Q: The target is a WD40 repeat domain-containing protein from Acidiphilium: MDVAAAQAPPPLHDLLGVSFVFNTTVNALVWDGDVACFGLADGAVARLTSQWPGAPRLVPRPGGGIEIIASAAPPPPPVIIGAHRTPTLSLAADPLGGVVSGGADGRFLRLADGSVMQLAERARRRINAVAAGRGGRRAFAGGRQVDQLGPDQKRLTMPGPVASLCYDPSGLHLAIGYDGGVSLEACAIRQAPRFEAPGPFRLICWDADGARVAAAAPGGCVAVRSRAEDVWRTIDVPIRATAMGFTSDGVLVIAGAEGVYLWDAPGGARPFAIGFDGRQAVGPIACHPRLGLVACADRAGGVVLGRPGLRDVMLIRDAGSAPVALAFARNGEALAFATMDGEAGTVLLPDLLFRPAQGGRGDMK

The starting minibinder is: MELRLYVKDDRITGRAVDDDGNEVEFIGEVIDKDEDGNYLVEFRIFVNGKPRRVMRSRYPESFFIPDLIRYGRAVAIEYLER

Modelled complex:
């Protein structure tokens, strides 16, 4: 009579994860290599390594098997960097290493190589959106103004307050979300046509090759544009989007408190069908950079991992304080999370975990 | 507690030892694969060298390796903390 005891394996975080509690709100989360970086409401940036002596190890063995060695060695505490005098509002990973940050103090900073460098300061302007692109391109925004630094120094004024910035993978195109629309800035002089719609566009993501960009506003407007075509399209979703991303194989994931939806042209958006034991997928989400995997919250405050098109999920984090942010490391081998109550952590997700079972093979049916 | 797992092919073996020297060992083997993508795994569990239990568990193909690892940890905790 042992069948019932085996239904729900414990969360992967119990084996391969770490967490800490910050005594302040986490406003932003990005990765700098194998270090998760958390922008804090007290003005700090916290750095939590996913690698330390005594960390759990997954080791491929010459015979083709995988050995897992899990010890109870504690992780080091996060390293706290006193970055801003006021809340840290925004972070972005820098392709040249490190992160850039914006604060309510009007400072635009780069945190790299153990140092803090001020790149710009704008008195009386909260820096609520930042981005970094290839080639040393960096951008920040506050109010209606966007400043680009690096090879192509520019200042732009948007028709409304700026809510988001995102460079494409090449760094040659900057997407700008604002209250009233979305603008695409090529690093050439001429500006691309804007998409105009109500509400601040707080969410922007590019697909893996930069061929498409998506943007979303809290009122439920989701727009997608191919760069090869000068047309924005809208996608109807029955949710207020709070997180969005493209999977590595081009599926747009749109998520909020009401659920998670998938879109791949030419069809309409459809629910992410993760249904088991009362778990319902909600935002936030993160898309694995290579494996077609999607991490999302569930309604109970857990974190799960799934694949579009399959119902199966793996539990990463058990129920608790509601996640507000998820992010994969650039190499996909770790996931970071932050919650409403200031819990933050990481879980290791090396590619070895996702090898197909022998004889059962990972056929995509 | 220190936990070591080894996964190869359709088999997992595990060993956990607590600070007092109590030991759990287990062997999990796939005994069936259904067409819905689920594997049925049979675990044989030994505590301090003595057979304790045989259990069966079902896992989706999509996350087979990480599900085995997570279950192996659960077995180690359950039988060491008793």
């Amino acid at each position: 009579m042992d069948v019932a005891a085996a239904q729900a394996p414990p969360p992967l975080h119990d084996l391969l994860g770490v967490s800490f509690v910050f005594n302040t709100t986490v406003n932003a989360l990005v990765w700098d290599g194998d270090v998760a970086c958390f922008g804090l409401a007290d003005g700090a940036v916290a750095r939590l390594t996913s690698q330390w002596p005594g960390a759990p190890r997954l080791v491929p063995r010459p015979g083709g098997g995988i050995e897992i060695i899990a010890s109870a060695a504690p992780p080091p505490p996060p390293v706290i960097i006193g970055a801003h005098r006021t809340p840290t509002l925004s972070l972005a990973a820098d392709p040249l290493g490190g992160v850039v940050s914006g604060g309510a103090d009007g400072r635009f900073l780069r945190l790299a190589d153990g140092s803090v460098m001020q790149l710009a300061e704008r008195a009386r302007r909260r820096i609520n959106a930042v981005a970094a692109g290839r080639g040393g391109r960096r951008a920040f925004a506050g109010g209606r103004q966007v400043d680009q630094l690096g090879p192509d120094q520019k200042r732009l004024t948007m028709p409304g307050p700026v809510a988001s910035l995102c460079y494409d993978p090449s760094g040659l195109h900057l997407a700008i979300g604002y209250d009233g629309g979305v603008s695409l800035e090529a690093c050439a002089i001429r500006q691309a046509p804007r998409f105009e719609a109500p509400g601040p566009f707080r969410l922007i993501c590019w697909d893996a090759d930069g061929a498409r960009v998506a943007a979303a506003a809290p009122g439920g407007c989701v727009a997608v544009r191919s760069r090869a075509e000068d047309v924005w399209r809208t996608i109807d979703v029955p949710i207020r989007a709070t997180a969005m991303g493209f999977t590595s194989d081009g599926v747009l994931v749109i998520a909020g408190a009401e659920g998670v939806y998938l879109w791949d042209a030419p069809g309409g958006a459809r629910p992410f069908a993760i249904g088991f034991d009362g778990r319902q997928a909600v935002g936030p989400i993160a898309c694995h950079p290579r494996l077609g995997l999607v991490a999302c919250a569930d309604r109970a405050g857990g974190v799960v991992l799934g694949r579009p098109g399959l119902r199966d999920v793996m539990l990463i984090r058990d129920a608790g304080s509601a996640p507000v942010a998820l992010a994969f490391a650039r190499n996909g081998e770790a996931l970071a999370f932050a919650t409403m109550d200031g819990e933050a952590g990481t879980v290791l997700l090396p590619d070895l975990l996702f090898r197909p079972a022998q004889g059962g093979r990972g056929d995509m049916k | 507690m220190e936990l070591r797992l080894y996964v190869k092919d359709d088999r997992i073996t595990g060993r956990a030892v607590d600070d007092d020297g109590n030991e759990v060992e287990f062997i999990g083997e796939v005994i069936d694969k259904d067409e819905d993508g689920n594997y049925l795994v049979e675990f044989r569990i030994f505590v301090n060298g003595k057979p304790r239990r045989v259990m069966r568990s079902r896992y989706p193909e999509s996350f087979f390796i990480p599900d085995l690892i997570r279950y192996g940890r659960a077995v180690a905790i359950e039988y060491l903390e008793r």

A: All structures and effects on binding here are computed, not measured.

Q: Estimate whether E2S+R70H improves, impairs or maintains binding.

A: It likely impairs it severely. Binder R70 hydrogen-bonds to the backbone of target P9 and P10 and lies against L12 and M314, while binder E2 only grazes the target. Histidine may be too short to replace arginine, but this candidate cannot be placed reliably.

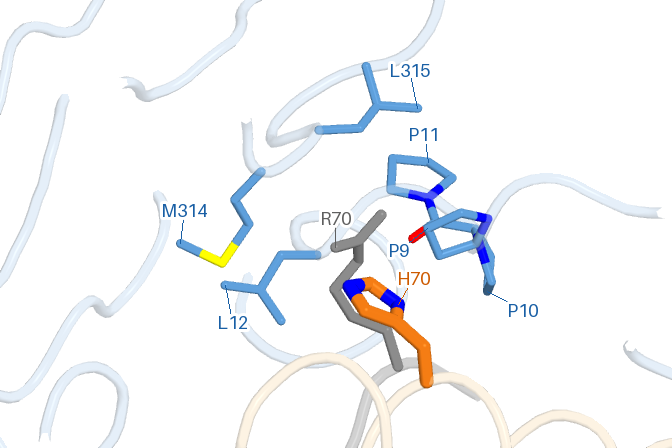
R70H near target P9, P10, L12 and M314, with the old side chain gray, the new one orange and target residues blue. In every panel, a dashed line is a polar contact in that particular model; the text follows the consensus of the predictions, so the two can differ.

Q: Does L3I+R4Q+D9S improve binding?

A: No, predicted binding worsens. On the binder's first strand, position 3 loses its backbone hydrogen bond to target A70, and neutral Q4 gives up the salt bridge to target E67. Binder S9 also has less contact with target Q358. Any of these could contribute.

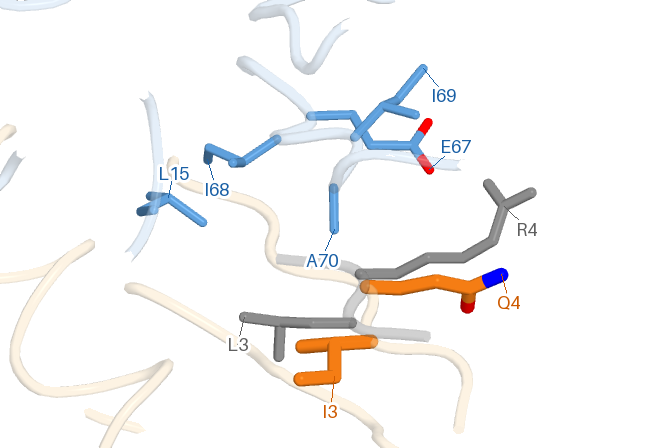
L3I+R4Q beside target E67, I68, I69 and A70.

Q: Is the binder improved by L3V+S62Y+F64V?

A: It appears not; modelled binding is far worse. Binder Y62 trades serine's hydrogen bond to target D312 for contacts with L293, R307 and F354. The smaller binder V64 loses target A357, and binder V3 loses the backbone bond to target A70.

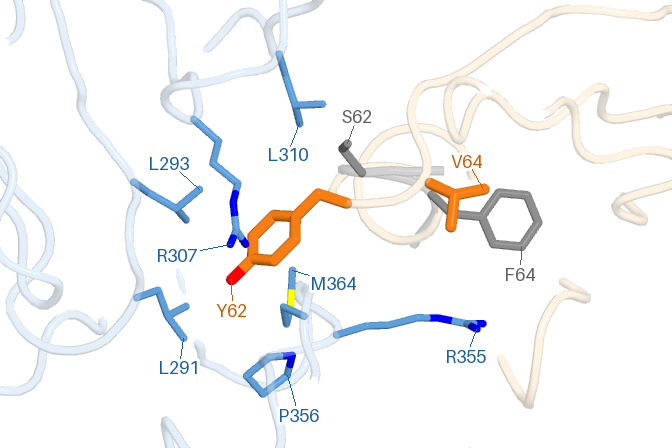
S62Y+F64V near target L293, R307 and P356.

Q: What would you expect F63Y+P66I+R73K to do to binding strength?

A: Probably weaken it. Binder F63 occupies a largely hydrophobic pocket. Tyrosine bonds to the backbone of target D312 but loses L293, L305, G306 and F354, suggesting its hydroxyl suits the pocket poorly. Binder K73 also loses target D14, and the extra contacts of binder I66 apparently don't compensate.

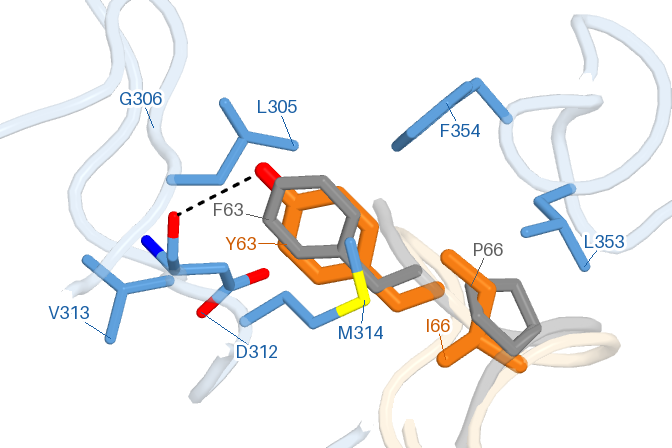
F63Y+P66I among target L305, D312, M314 and F354.

Q: What is your estimate for M1L+L3V?

A: It likely maintains binding, so the baseline stays. Binder M1 had little contact to lose. Binder V3 again loses the bond to target A70, which seems tolerable here, while binder D10 gains contacts with target A357 and Q358.

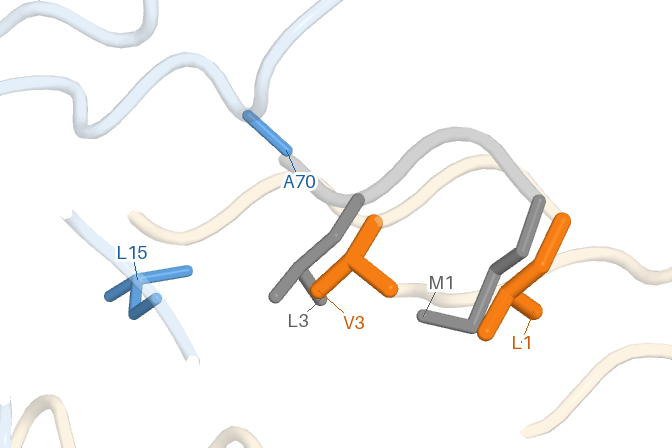
M1L+L3V with target L15 and A70.

Q: Does V54I+Y71M improve binding?

A: Yes, in the prediction, and this becomes the baseline. Binder I54, on the fifth strand, touches target M1 and V3 and makes backbone hydrogen bonds with D2 and A4, as paired strands do. On the binder's helix, flexible M71 lies along target Q7, A8 and P9, whereas tyrosine touched A6. Neither mutation can be credited alone.

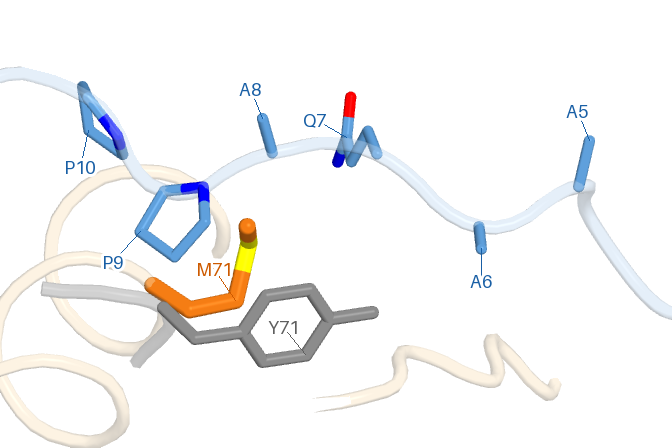
Y71M beside target A6, Q7, A8 and P9.

Q: Is this baseline improved by M55L+I65V?

A: It appears so; predicted binding strengthens and both carry forward. Binder L55 rests against target A4 and A6, nonpolar partners in a stretch that methionine only brushed. Binder position 65 remains peripheral. Elsewhere, binder R70 gains target L315, while binder M71 leaves target Q7 and A8.

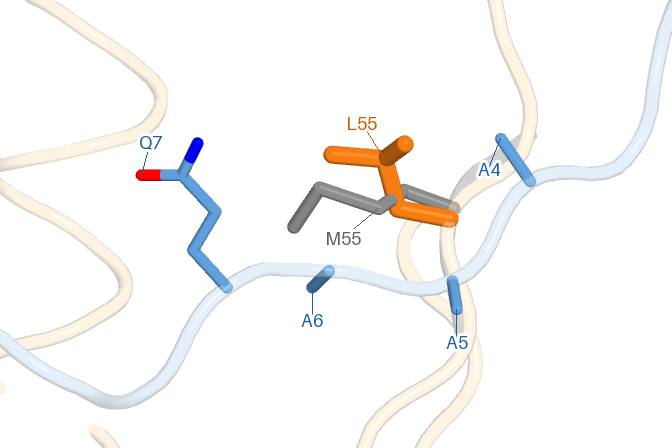
M55L beside target A4 through Q7.

Q: What would you expect from R4W+R73H+I77R?

A: Probably stronger binding, and all three join the baseline. Binder W4 replaces the salt bridge to target E67 with a hydrogen bond and close contact. Binder H73 stays against target D14 and L15 but loses arginine's hydrogen bond. Binder R77 forms a salt bridge with target D14, where isoleucine had no lasting contact, plausibly a useful charge match.

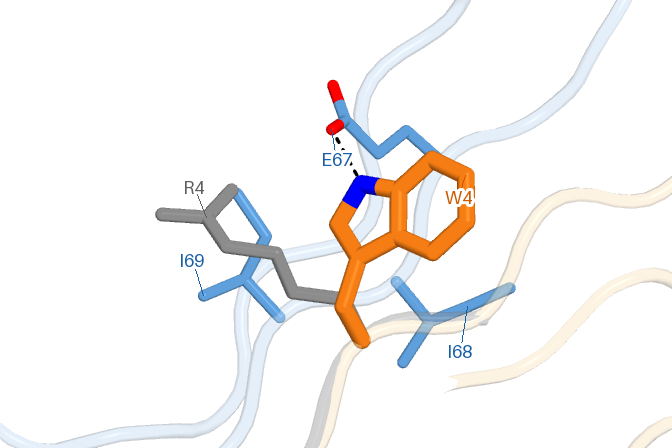
R4W beside target E67, I68 and I69.

Q: Estimate whether F63K+I69W helps, hurts or changes nothing.

A: It likely hurts greatly. No reliable pose emerges, so the reasons are inferred: binder K63 would bring a charge into the hydrophobic pocket, and binder W69 might crowd target I68, which isoleucine touched.

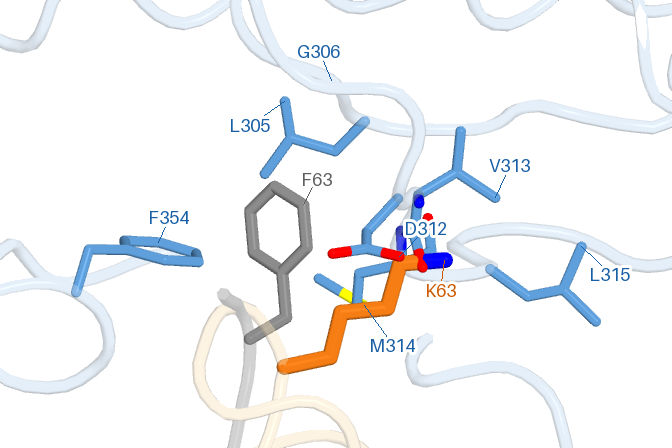
F63K laid onto the earlier pose, near target L305, V313, M314 and F354.

Q: Does M1Y+M71V improve binding?

A: No, it is predicted to be far worse. Binder Y1 keeps the backbone bond to target A72, while binder V71 keeps target P9 but loses A6. Valine is shorter and less suited to helices, though such a small contact change hardly explains the drop.

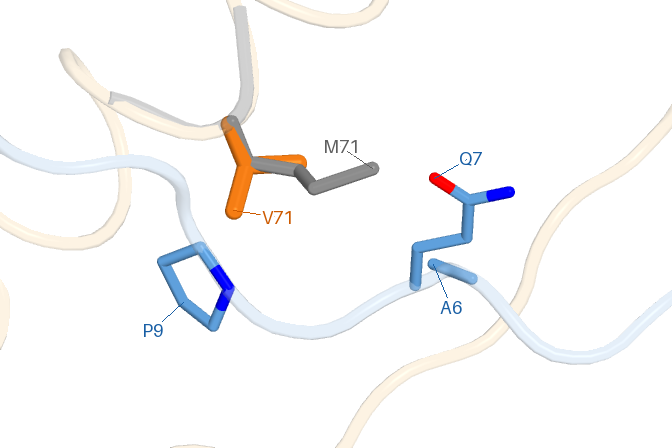
M71V near target A6, Q7 and P9.

Q: Is the binder improved by V7R+R52V?

A: It appears not; computed binding falls sharply. Binder R7 loses valine's backbone pairing with target I66 and meets M364 instead. The binder shifts, and hydrogen bonds to target E67, A70 and A72 go too. Binder position 52 has little contact either way, so disrupted strand pairing is the likelier cause.

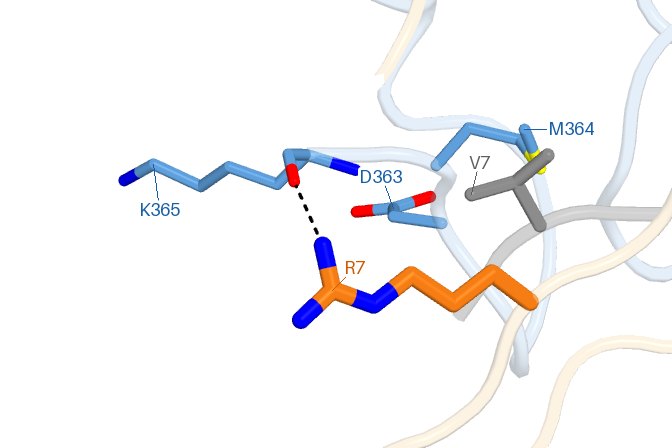
V7R near target D363, M364 and K365, with the old binder laid onto the new pose.

Q: What would you expect K8M+R77K to do, if anything?

A: Probably nothing, and neither is kept. Binder M8 loses lysine's hydrogen bond to the backbone of target G63, and binder K77 loses the salt bridge to target D14. Both look dispensable, though a new bond from binder Y6 to target G64 may compensate.

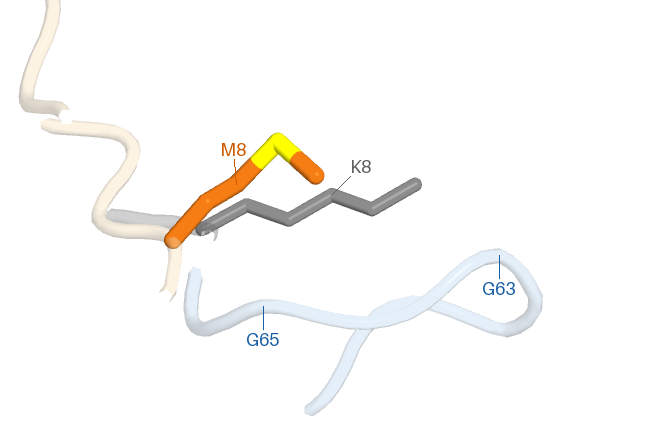
K8M beside target G63 and G65.

Q: How do you estimate L55I+Y59L affects binding?

A: It likely maintains it, leaving the baseline unchanged. Binder I55 keeps target A4 but loses A6, and binder L59 touches target P9 as tyrosine did. Other hydrophobic side chains seem adequate here.

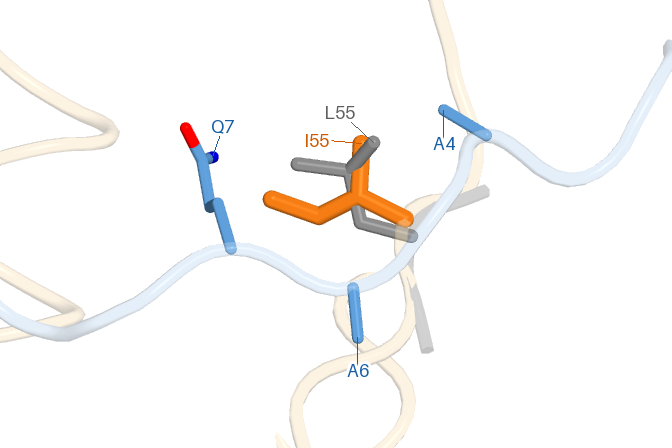
L55I beside target A4, A6 and Q7.

Q: Does P60R+D67F improve binding?

A: No, it is predicted to be roughly neutral and isn't kept. Binder R60 adds a salt bridge to target D312, which proline already touched, and binder F67 meets target P9 more fully than aspartate. Losses elsewhere, including binder R56's backbone bond to target A6, may offset these gains.

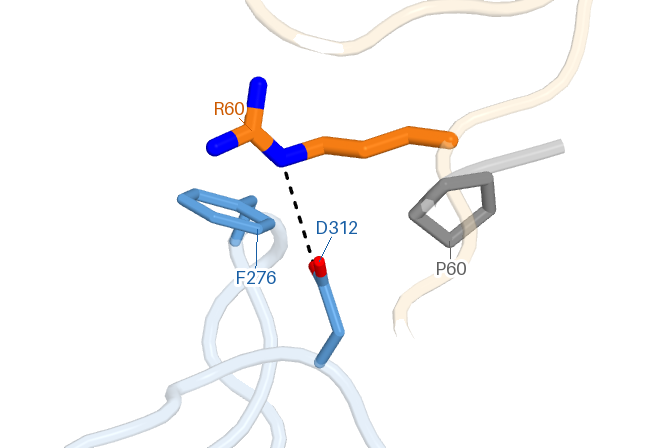
P60R near target F276 and D312.

Q: Is the binder improved by E2R+M71L+R77I?

A: It appears not; predicted binding worsens. Binder R2 leaves target S71 for a salt bridge with E67, but binder W4 loses its hydrogen bond to that glutamate. Binder L71 only skims target A6 and P9, and binder I77 cannot pair with target D14. Their separate effects are unresolved.

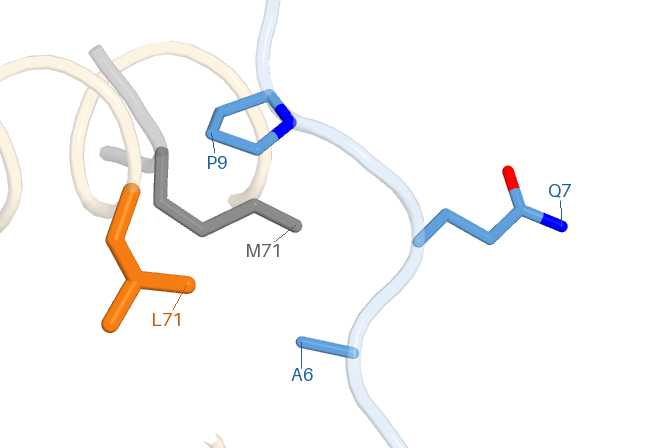
M71L near target A6, Q7 and P9.

Q: Which candidate is best overall?

A: The one carrying R4W+V54I+M55L+I65V+Y71M+R73H+I77R. It has a confidently modelled interface and is predicted to bind far better than the start.

Its sequence is: MELWLYVKDDRITGRAVDDDGNEVEFIGEVIDKDEDGNYLVEFRIFVNGKPRRILRSRYPESFFVPDLIRMGHAVAREYLER

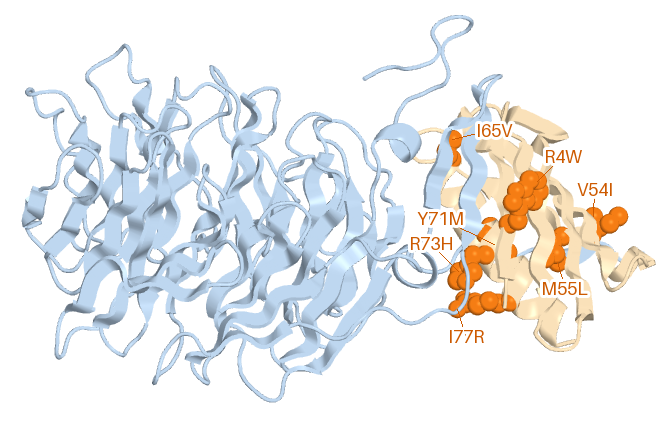
The final complex, with the target pale blue, the binder pale orange and mutated side chains as orange spheres.

Q: What does this target want from a binder?

A: The predictions favor backbone pairing along two edges: binder positions 1, 3, 5 and 7 with the target stretch from I66 to A72, and binder I54 and R56 with target D2, A4 and A6. They favor nonpolar binder side chains at 54, 55 and 59, and methionine at 71, along the target's N-terminal segment.

They also favor keeping binder F63 in its hydrophobic pocket, small polar S62 by target D312, and binder R70 reaching the backbone of target P9 and P10. Binder W4 suits target E67, and binder H73 and R77 suit target D14, though added salt bridges don't guarantee gains.

They disfavor candidates with a charge at binder position 7 or 63, tyrosine at 62 or 63, or shorter side chains at 70 or 71. Those mutations all come with others, so each preference remains an inference.